Mutations in an antibody Fv modelled against cyanobacterial ClpS

The starting design is an antibody Fv placed against a largely helical face of the Clp protease adapter protein ClpS from Cyanobacteriota.

Target: MSVETLEKRSVVRKPAPRYRVLLHNDDFNTMEYVVQVLIQTVAGMTQPQAVSIMMEAHTNGMALVITCAQEHAEFYCETLKNHGLSSTIEPDE

Starting design: VH: EVQLVQSGAEVKKPGESLKISCRGSGYSIDDYLIGWVRQMPGKGLEWMGIIYPLNSVARYSPSFQGQVTISADKSINTAYLQWSSLKASDTAMYYCARLDINLELFSSSFEYWGQGTLVTVSS VL: DIQMTQSPSSLSASVGDRVTITCRASQSVSTQLNWYQQKPGKTPKLLIYAASNLQSGVPSRFSGSGSGTDFTLTISSLQPEDFATYYCQQTLYFSNWSFGQGTKVEIK

Numbering is sequential along each chain. All structures and effects described here come from prediction, and no binding was measured.

Heavy L99 and I101 and light F94 and W97 gather around target M31. The heavy CDR3 also covers target E32, Y33, V35 and Q36, while the heavy CDR2 lies along a second stretch, target V51 to T59. Each mutant is compared with the baseline, the best design up to that point.

1. Heavy D30Y + S108L alters an aspartate that grazes target P48 and a serine that hydrogen-bonds to target E32 through both backbone and side chain. Computed binding goes down sharply, and the mutant has no reliable pose. Leucine has no hydroxyl to offer the glutamate, a plausible cause, although the tyrosine may contribute.

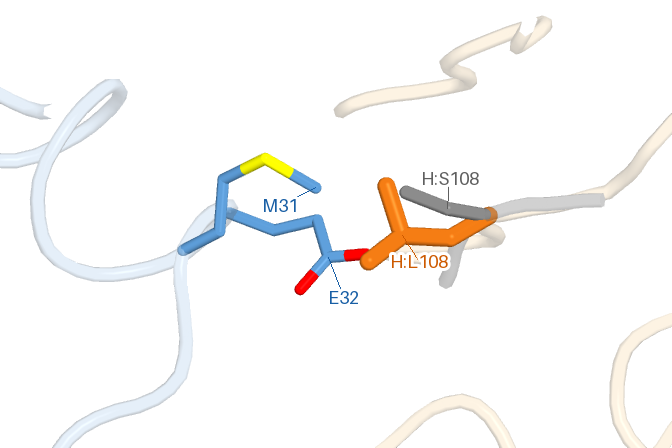
Heavy S108L is overlaid on the baseline pose near target M31 and E32, with the old side chain gray, the new one orange and target residues blue. Each close-up shows one of several predicted models, with close polar atoms joined by dashes; the discussion ignores those that don't recur across predictions.

2. In heavy D31M + I101V, the original aspartate brushes target P48 and the isoleucine rests on target M31. The modelled interaction gets much weaker. The Fv cannot be placed confidently, so contacts offer no explanation, but the shorter valine may cover the methionine less well.

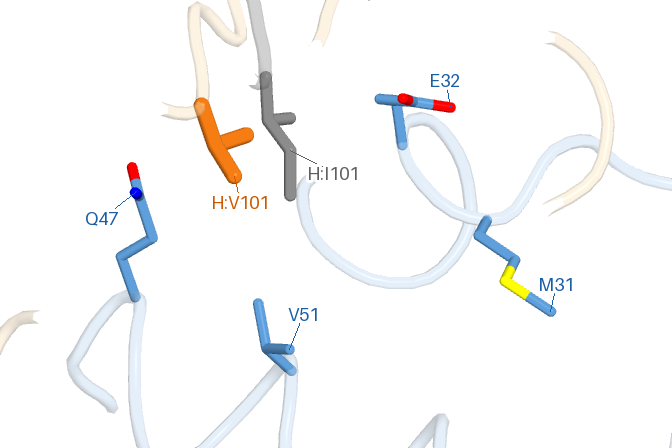
Heavy I101V is shown with target M31, E32, Q47 and V51.

3. The next mutant combines heavy D30W + L33P + S108F with light Q32D. Heavy D30 skims target P48, heavy L33 lies against target M55, heavy S108 bonds to target E32, and light Q32 lightly meets target T30 and E32. Computed binding goes far down, leaving the pose uncertain. Possible causes include the lost hydroxyl, a backbone constrained by proline and a new negative charge near target E32.

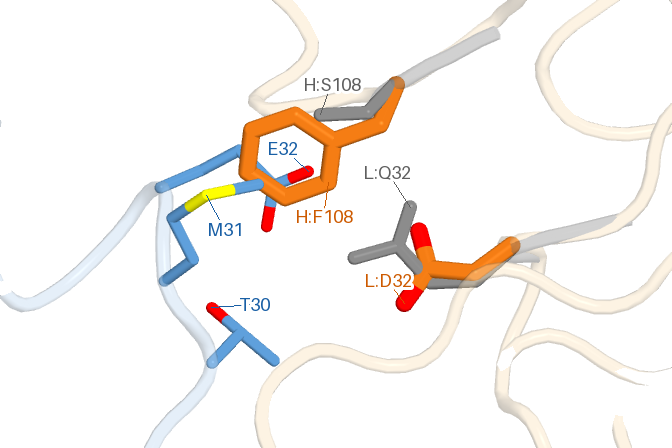
Heavy S108F and light Q32D are superimposed on the baseline pose beside target T30, M31 and E32.

4. Heavy S107Y + light S95E replaces two serines, the first just reaching target E32 and the second making no lasting contact. The modelled interaction gets weaker. The tyrosine still only grazes target E32, the glutamate hardly reaches target H58, and heavy N55 loses its hydrogen bond to the backbone of target S52. The added bulk seems to bring little useful contact.

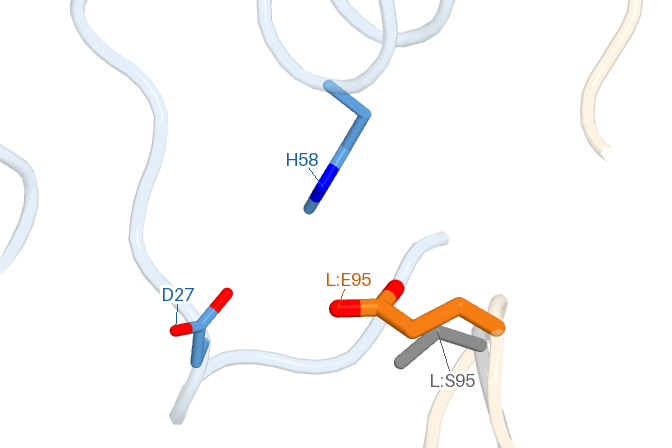
Light S95E appears with target D27 and H58.

5. Heavy I101L + light Q32H changes an isoleucine on target M31 and a glutamine in marginal contact with target T30 and E32. Computed binding goes up, and both mutations enter the baseline. The leucine stays on target M31, now joined by heavy L33, and the histidine settles against target T30. The backbone hydrogen bond to target E32 passes from heavy S108 to S107. Better packing around target T30 and M31 may outweigh two losses: heavy Y52 leaves target M55, and heavy N55 no longer bonds to target S52.

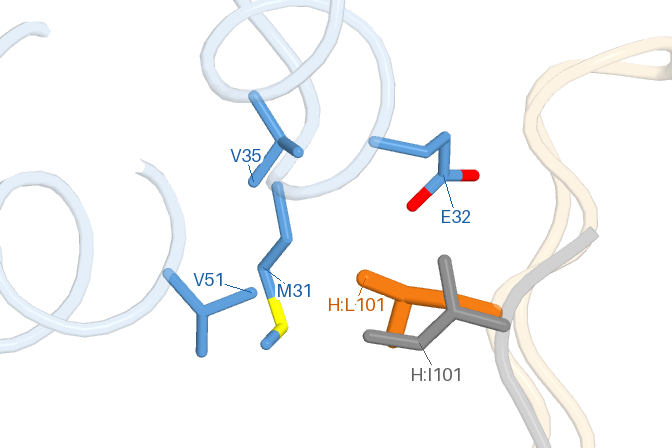
Heavy I101L is drawn among target M31, E32, V35 and V51.

6. Heavy L99Q + F106Y affects a leucine on target M31 and a phenylalanine lying across target E32, Y33 and Q36. The result is a weaker modelled interaction. Both replacements keep those contacts, and the tyrosine adds a backbone hydrogen bond with target T30. The contacts do not explain the decline, though polar groups may be costly to bury at these sites.

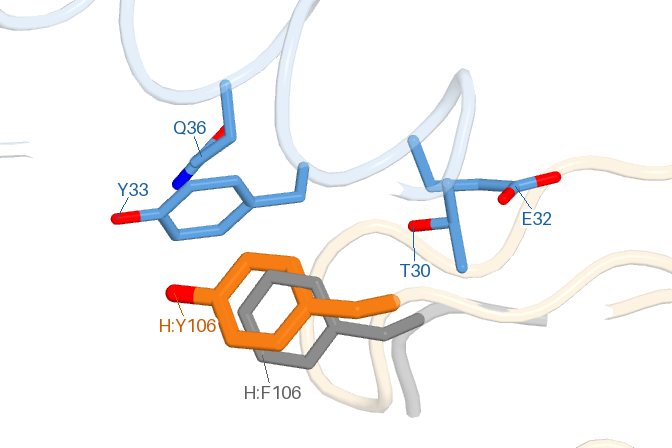
Heavy F106Y is shown against target T30, E32, Y33 and Q36.

7. Heavy L33W + N102D + S107K is paired with light W97Q. In the baseline, heavy L33 touches target M31, V51 and M55, heavy N102 brushes target E32, heavy S107 bonds to that glutamate through its backbone, and light W97 sits on target M31. Computed binding goes down steeply, and no dependable pose emerges. Crowding one side of target M31 while removing an aromatic ring from another could be responsible, as could the new charges.

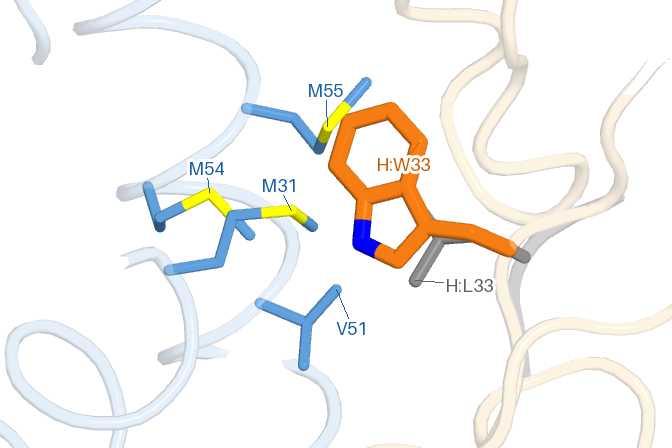
Heavy L33W is laid over the baseline pose with target M31, V51, M54 and M55.

8. Heavy L101Y + S108I exchanges a leucine against target M31 and a serine hydrogen-bonded to target E32. The modelled interaction becomes far weaker, with no trustworthy placement. Tyrosine may be too large for the leucine's space, and isoleucine removes the hydroxyl, as in mutants 1 and 3.

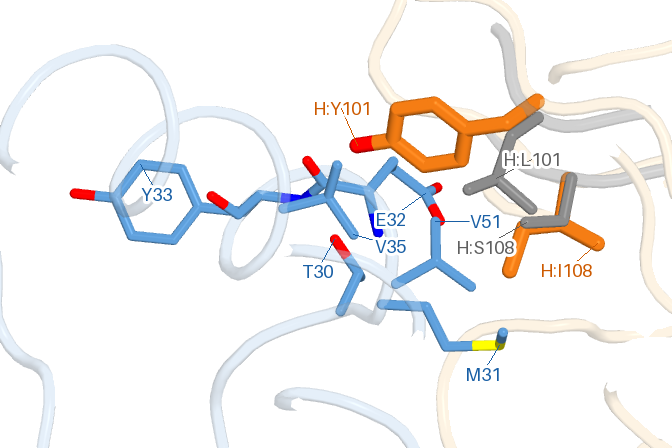
Heavy L101Y and S108I are overlaid on the baseline pose among target T30, M31, E32, Y33, V35 and V51.

9. Heavy I50W + Y52P alters an isoleucine at the fringe of target M55 and a tyrosine covering target V51 and S52. Computed binding goes down by a wide margin. The tryptophan reaches target M31 and M55, the proline meets target M55, and heavy D31 and P53 gain contact with target P48. However, heavy N55 leaves target S52, and heavy V57 leaves target M55 and T59. The CDR2 loop probably shifts into a poorer fit.

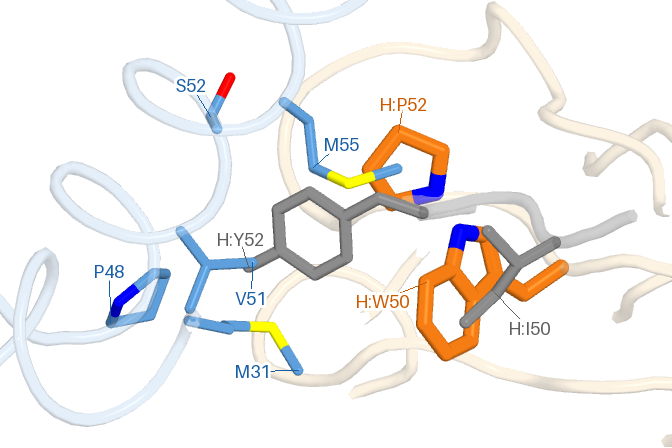
Heavy Y52P and I50W appear with target M31, P48, V51, S52 and M55.

10. Heavy Y52F + F106L changes two rings, the first on target V51 and S52 and the second on target E32, Y33 and Q36. The modelled interaction gets stronger, and the pair is carried forward. Heavy F52 extends to target P48 and M55, while heavy L106 keeps its predecessor's partners. Heavy N55 regains its bond to target S52, and the backbone bond to target E32 returns to heavy S108. Without its hydroxyl, the ring may sit better on this mostly nonpolar patch, although the leucine could share the credit.

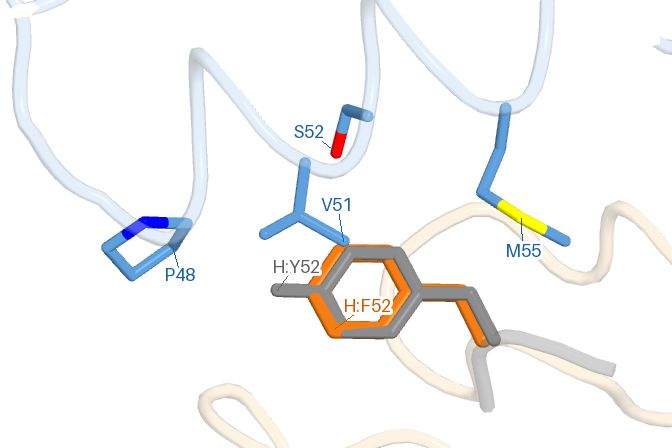
Heavy Y52F is drawn beside target P48, V51, S52 and M55.

11. This mutant carries heavy F52W + L106Y + S108N and light L92I. Heavy F52 and L106 hold the contacts just described, heavy S108 bonds to target E32, and light L92 grazes target T30. Computed binding goes down. All four replacements keep their partners, and the tryptophan adds a hydrogen bond to target S52. Yet backbone bonds from heavy position 108 to target E32 and from heavy L103 to target Q36 disappear, suggesting that larger side chains unsettle the CDR3 loop.

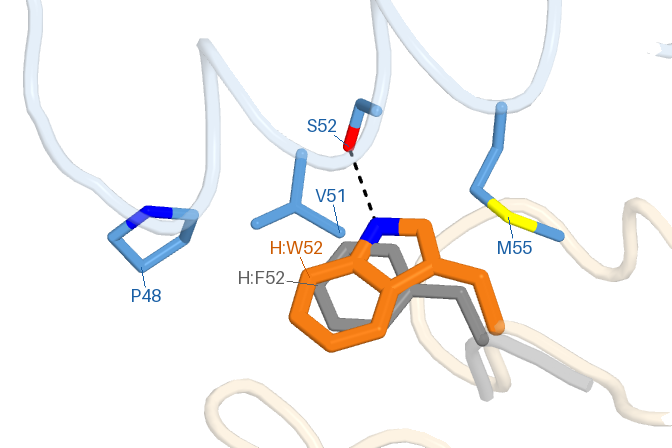
Heavy F52W is shown with target P48, V51, S52 and M55.

12. Heavy R59L + L103H + L106Q is combined with light H32T. The arginine touches target H58 and T59 and bonds to the H58 backbone, the leucines together cover target E32, Y33, V35 and Q36, and the histidine rests on target T30. A much weaker modelled interaction follows. The arginine's bond and the target T30 contact vanish, and neither CDR3 replacement lies against target E32. New hydrogen bonds from heavy Q106 to target Y33 and Q36 apparently cannot offset these losses.

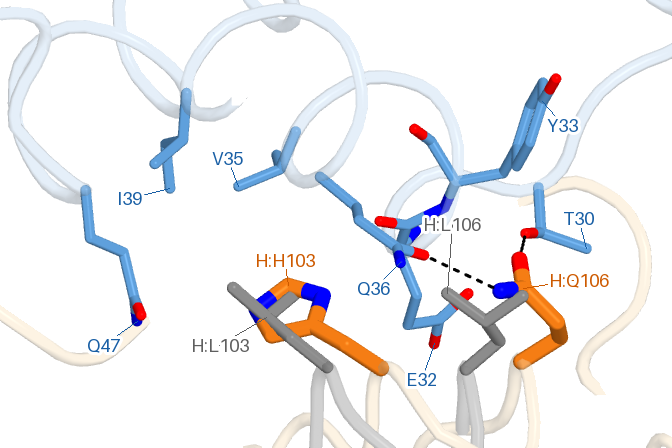
Heavy L103H and L106Q are drawn among target T30, E32, Y33, V35, Q36, I39 and Q47.

13. Heavy L33P + L103D removes one leucine from target V51 and M55 and another from target E32 and V35. Computed binding goes down heavily, and the pose is unresolved. Aspartate would put like charge near target E32, while proline, also present in mutant 3, may distort the end of the heavy CDR1.

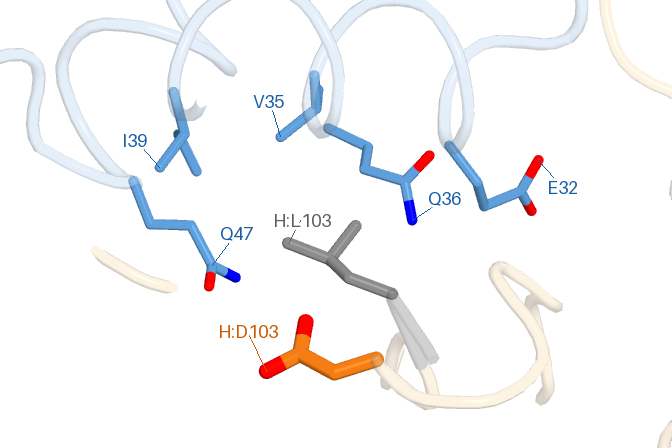
Heavy L103D is superimposed on the baseline pose near target E32, V35, Q36, I39 and Q47.

14. Heavy F52K + L106E replaces the ring spanning target P48, V51, S52 and M55 and the leucine on target E32, Y33 and Q36. The modelled interaction weakens greatly, and no convincing pose is found. Both sites likely resist buried charge, and the glutamate may also repel target E32.

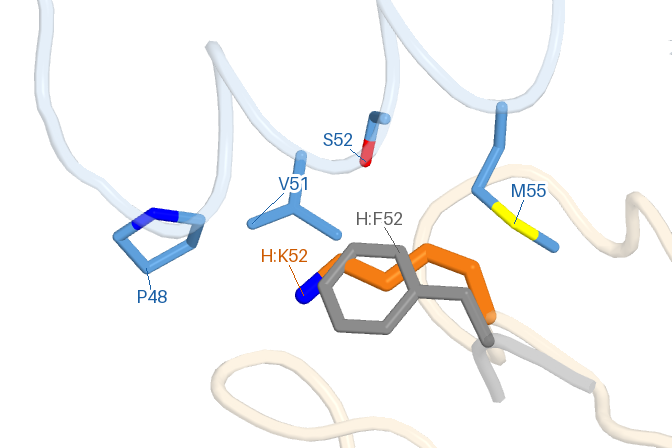
Heavy F52K appears beside target P48, V51, S52 and M55.

15. Heavy F52W + N55T changes the same ring and an asparagine bonded to the backbone of target S52. Computed binding stays about level, and the baseline is retained. The tryptophan keeps the ring's contacts and hydrogen-bonds to target S52, which the threonine scarcely reaches. One bond may compensate for the other, and the result suggests that the loss in mutant 11 owes more to its other mutations.

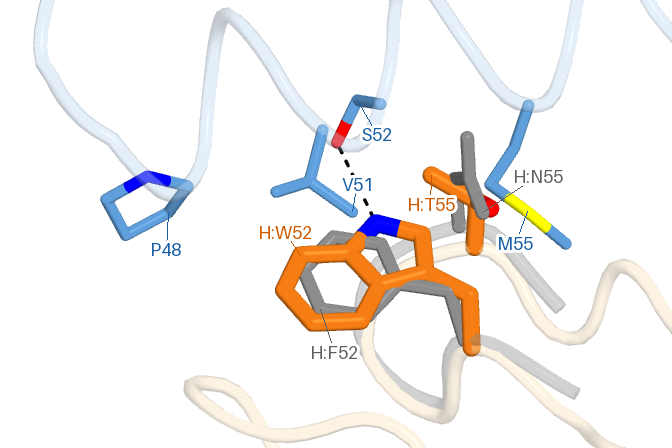
Heavy F52W and N55T are shown with target P48, V51, S52 and M55.

16. Heavy V57L + F110Y + E111D accompanies light F94I. The valine touches target M55 and T59, heavy F110 and E111 have no consistent target contact, and light F94 lies on target M31 and M55. Computed binding goes up, and all four mutations are kept. The leucine now meets target M55 and E56, the isoleucine retains only target M31, and heavy Y110 and D111 remain out of contact. At target P48, heavy D30 takes over from heavy F52. Repacking around the methionines may help, but the contacts do not single out a cause.

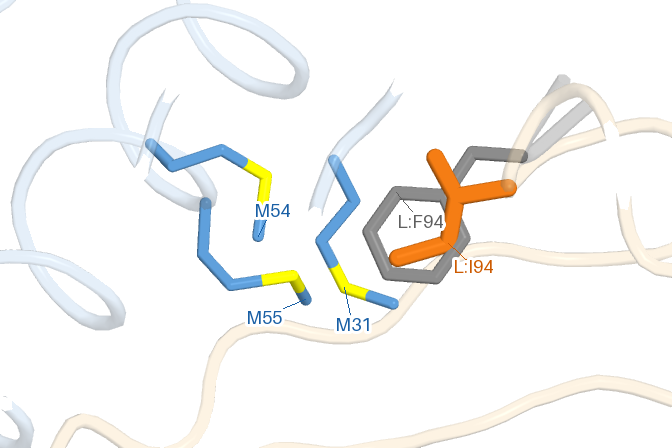
Light F94I is drawn with target M31, M54 and M55.

Mutant 16 is the best design overall, with a confidently modelled interface and a far stronger predicted interaction than the start. It carries heavy Y52F + V57L + I101L + F106L + F110Y + E111D and light Q32H + F94I.

Final design: VH: EVQLVQSGAEVKKPGESLKISCRGSGYSIDDYLIGWVRQMPGKGLEWMGIIFPLNSLARYSPSFQGQVTISADKSINTAYLQWSSLKASDTAMYYCARLDLNLELLSSSYDYWGQGTLVTVSS VL: DIQMTQSPSSLSASVGDRVTITCRASQSVSTHLNWYQQKPGKTPKLLIYAASNLQSGVPSRFSGSGSGTDFTLTISSLQPEDFATYYCQQTLYISNWSFGQGTKVEIK

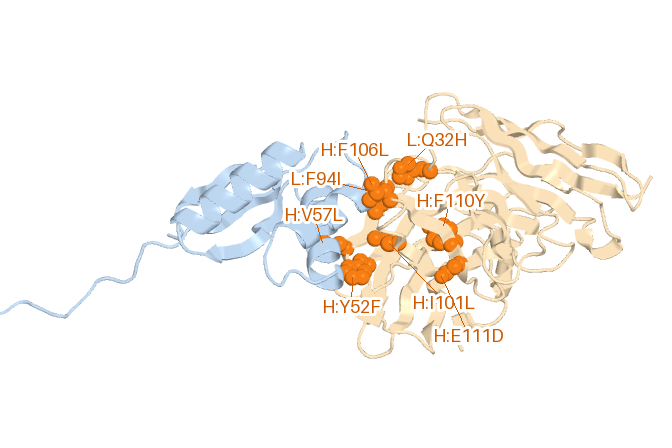
The final complex shows the target in pale blue and the Fv in pale orange, with side chains that differ from the start as orange spheres.

Because every mutant combines mutations, preferences at single positions remain inferences. The predictions favor nonpolar cover over both target methionines: heavy L101 and light I94 and W97 on M31, and heavy L33 and L57 on M55. They also favor an aromatic ring at heavy 52 over target V51 and S52, leucines at heavy 103 and 106 along target E32 to Q36, and light H32 against target T30. Polar anchors complete the interface, with heavy S108 bonding to target E32, heavy R59 to the backbone of target H58, and heavy N55, apparently more replaceable, to that of target S52.

The predictions argue against larger residues at heavy 108, proline at heavy 33 or 52, added negative charge near target E32, and charged or strongly polar side chains on the nonpolar patches. Modest changes of shape that preserve nonpolar packing fare best, and an extra hydrogen bond is no guarantee of stronger computed binding.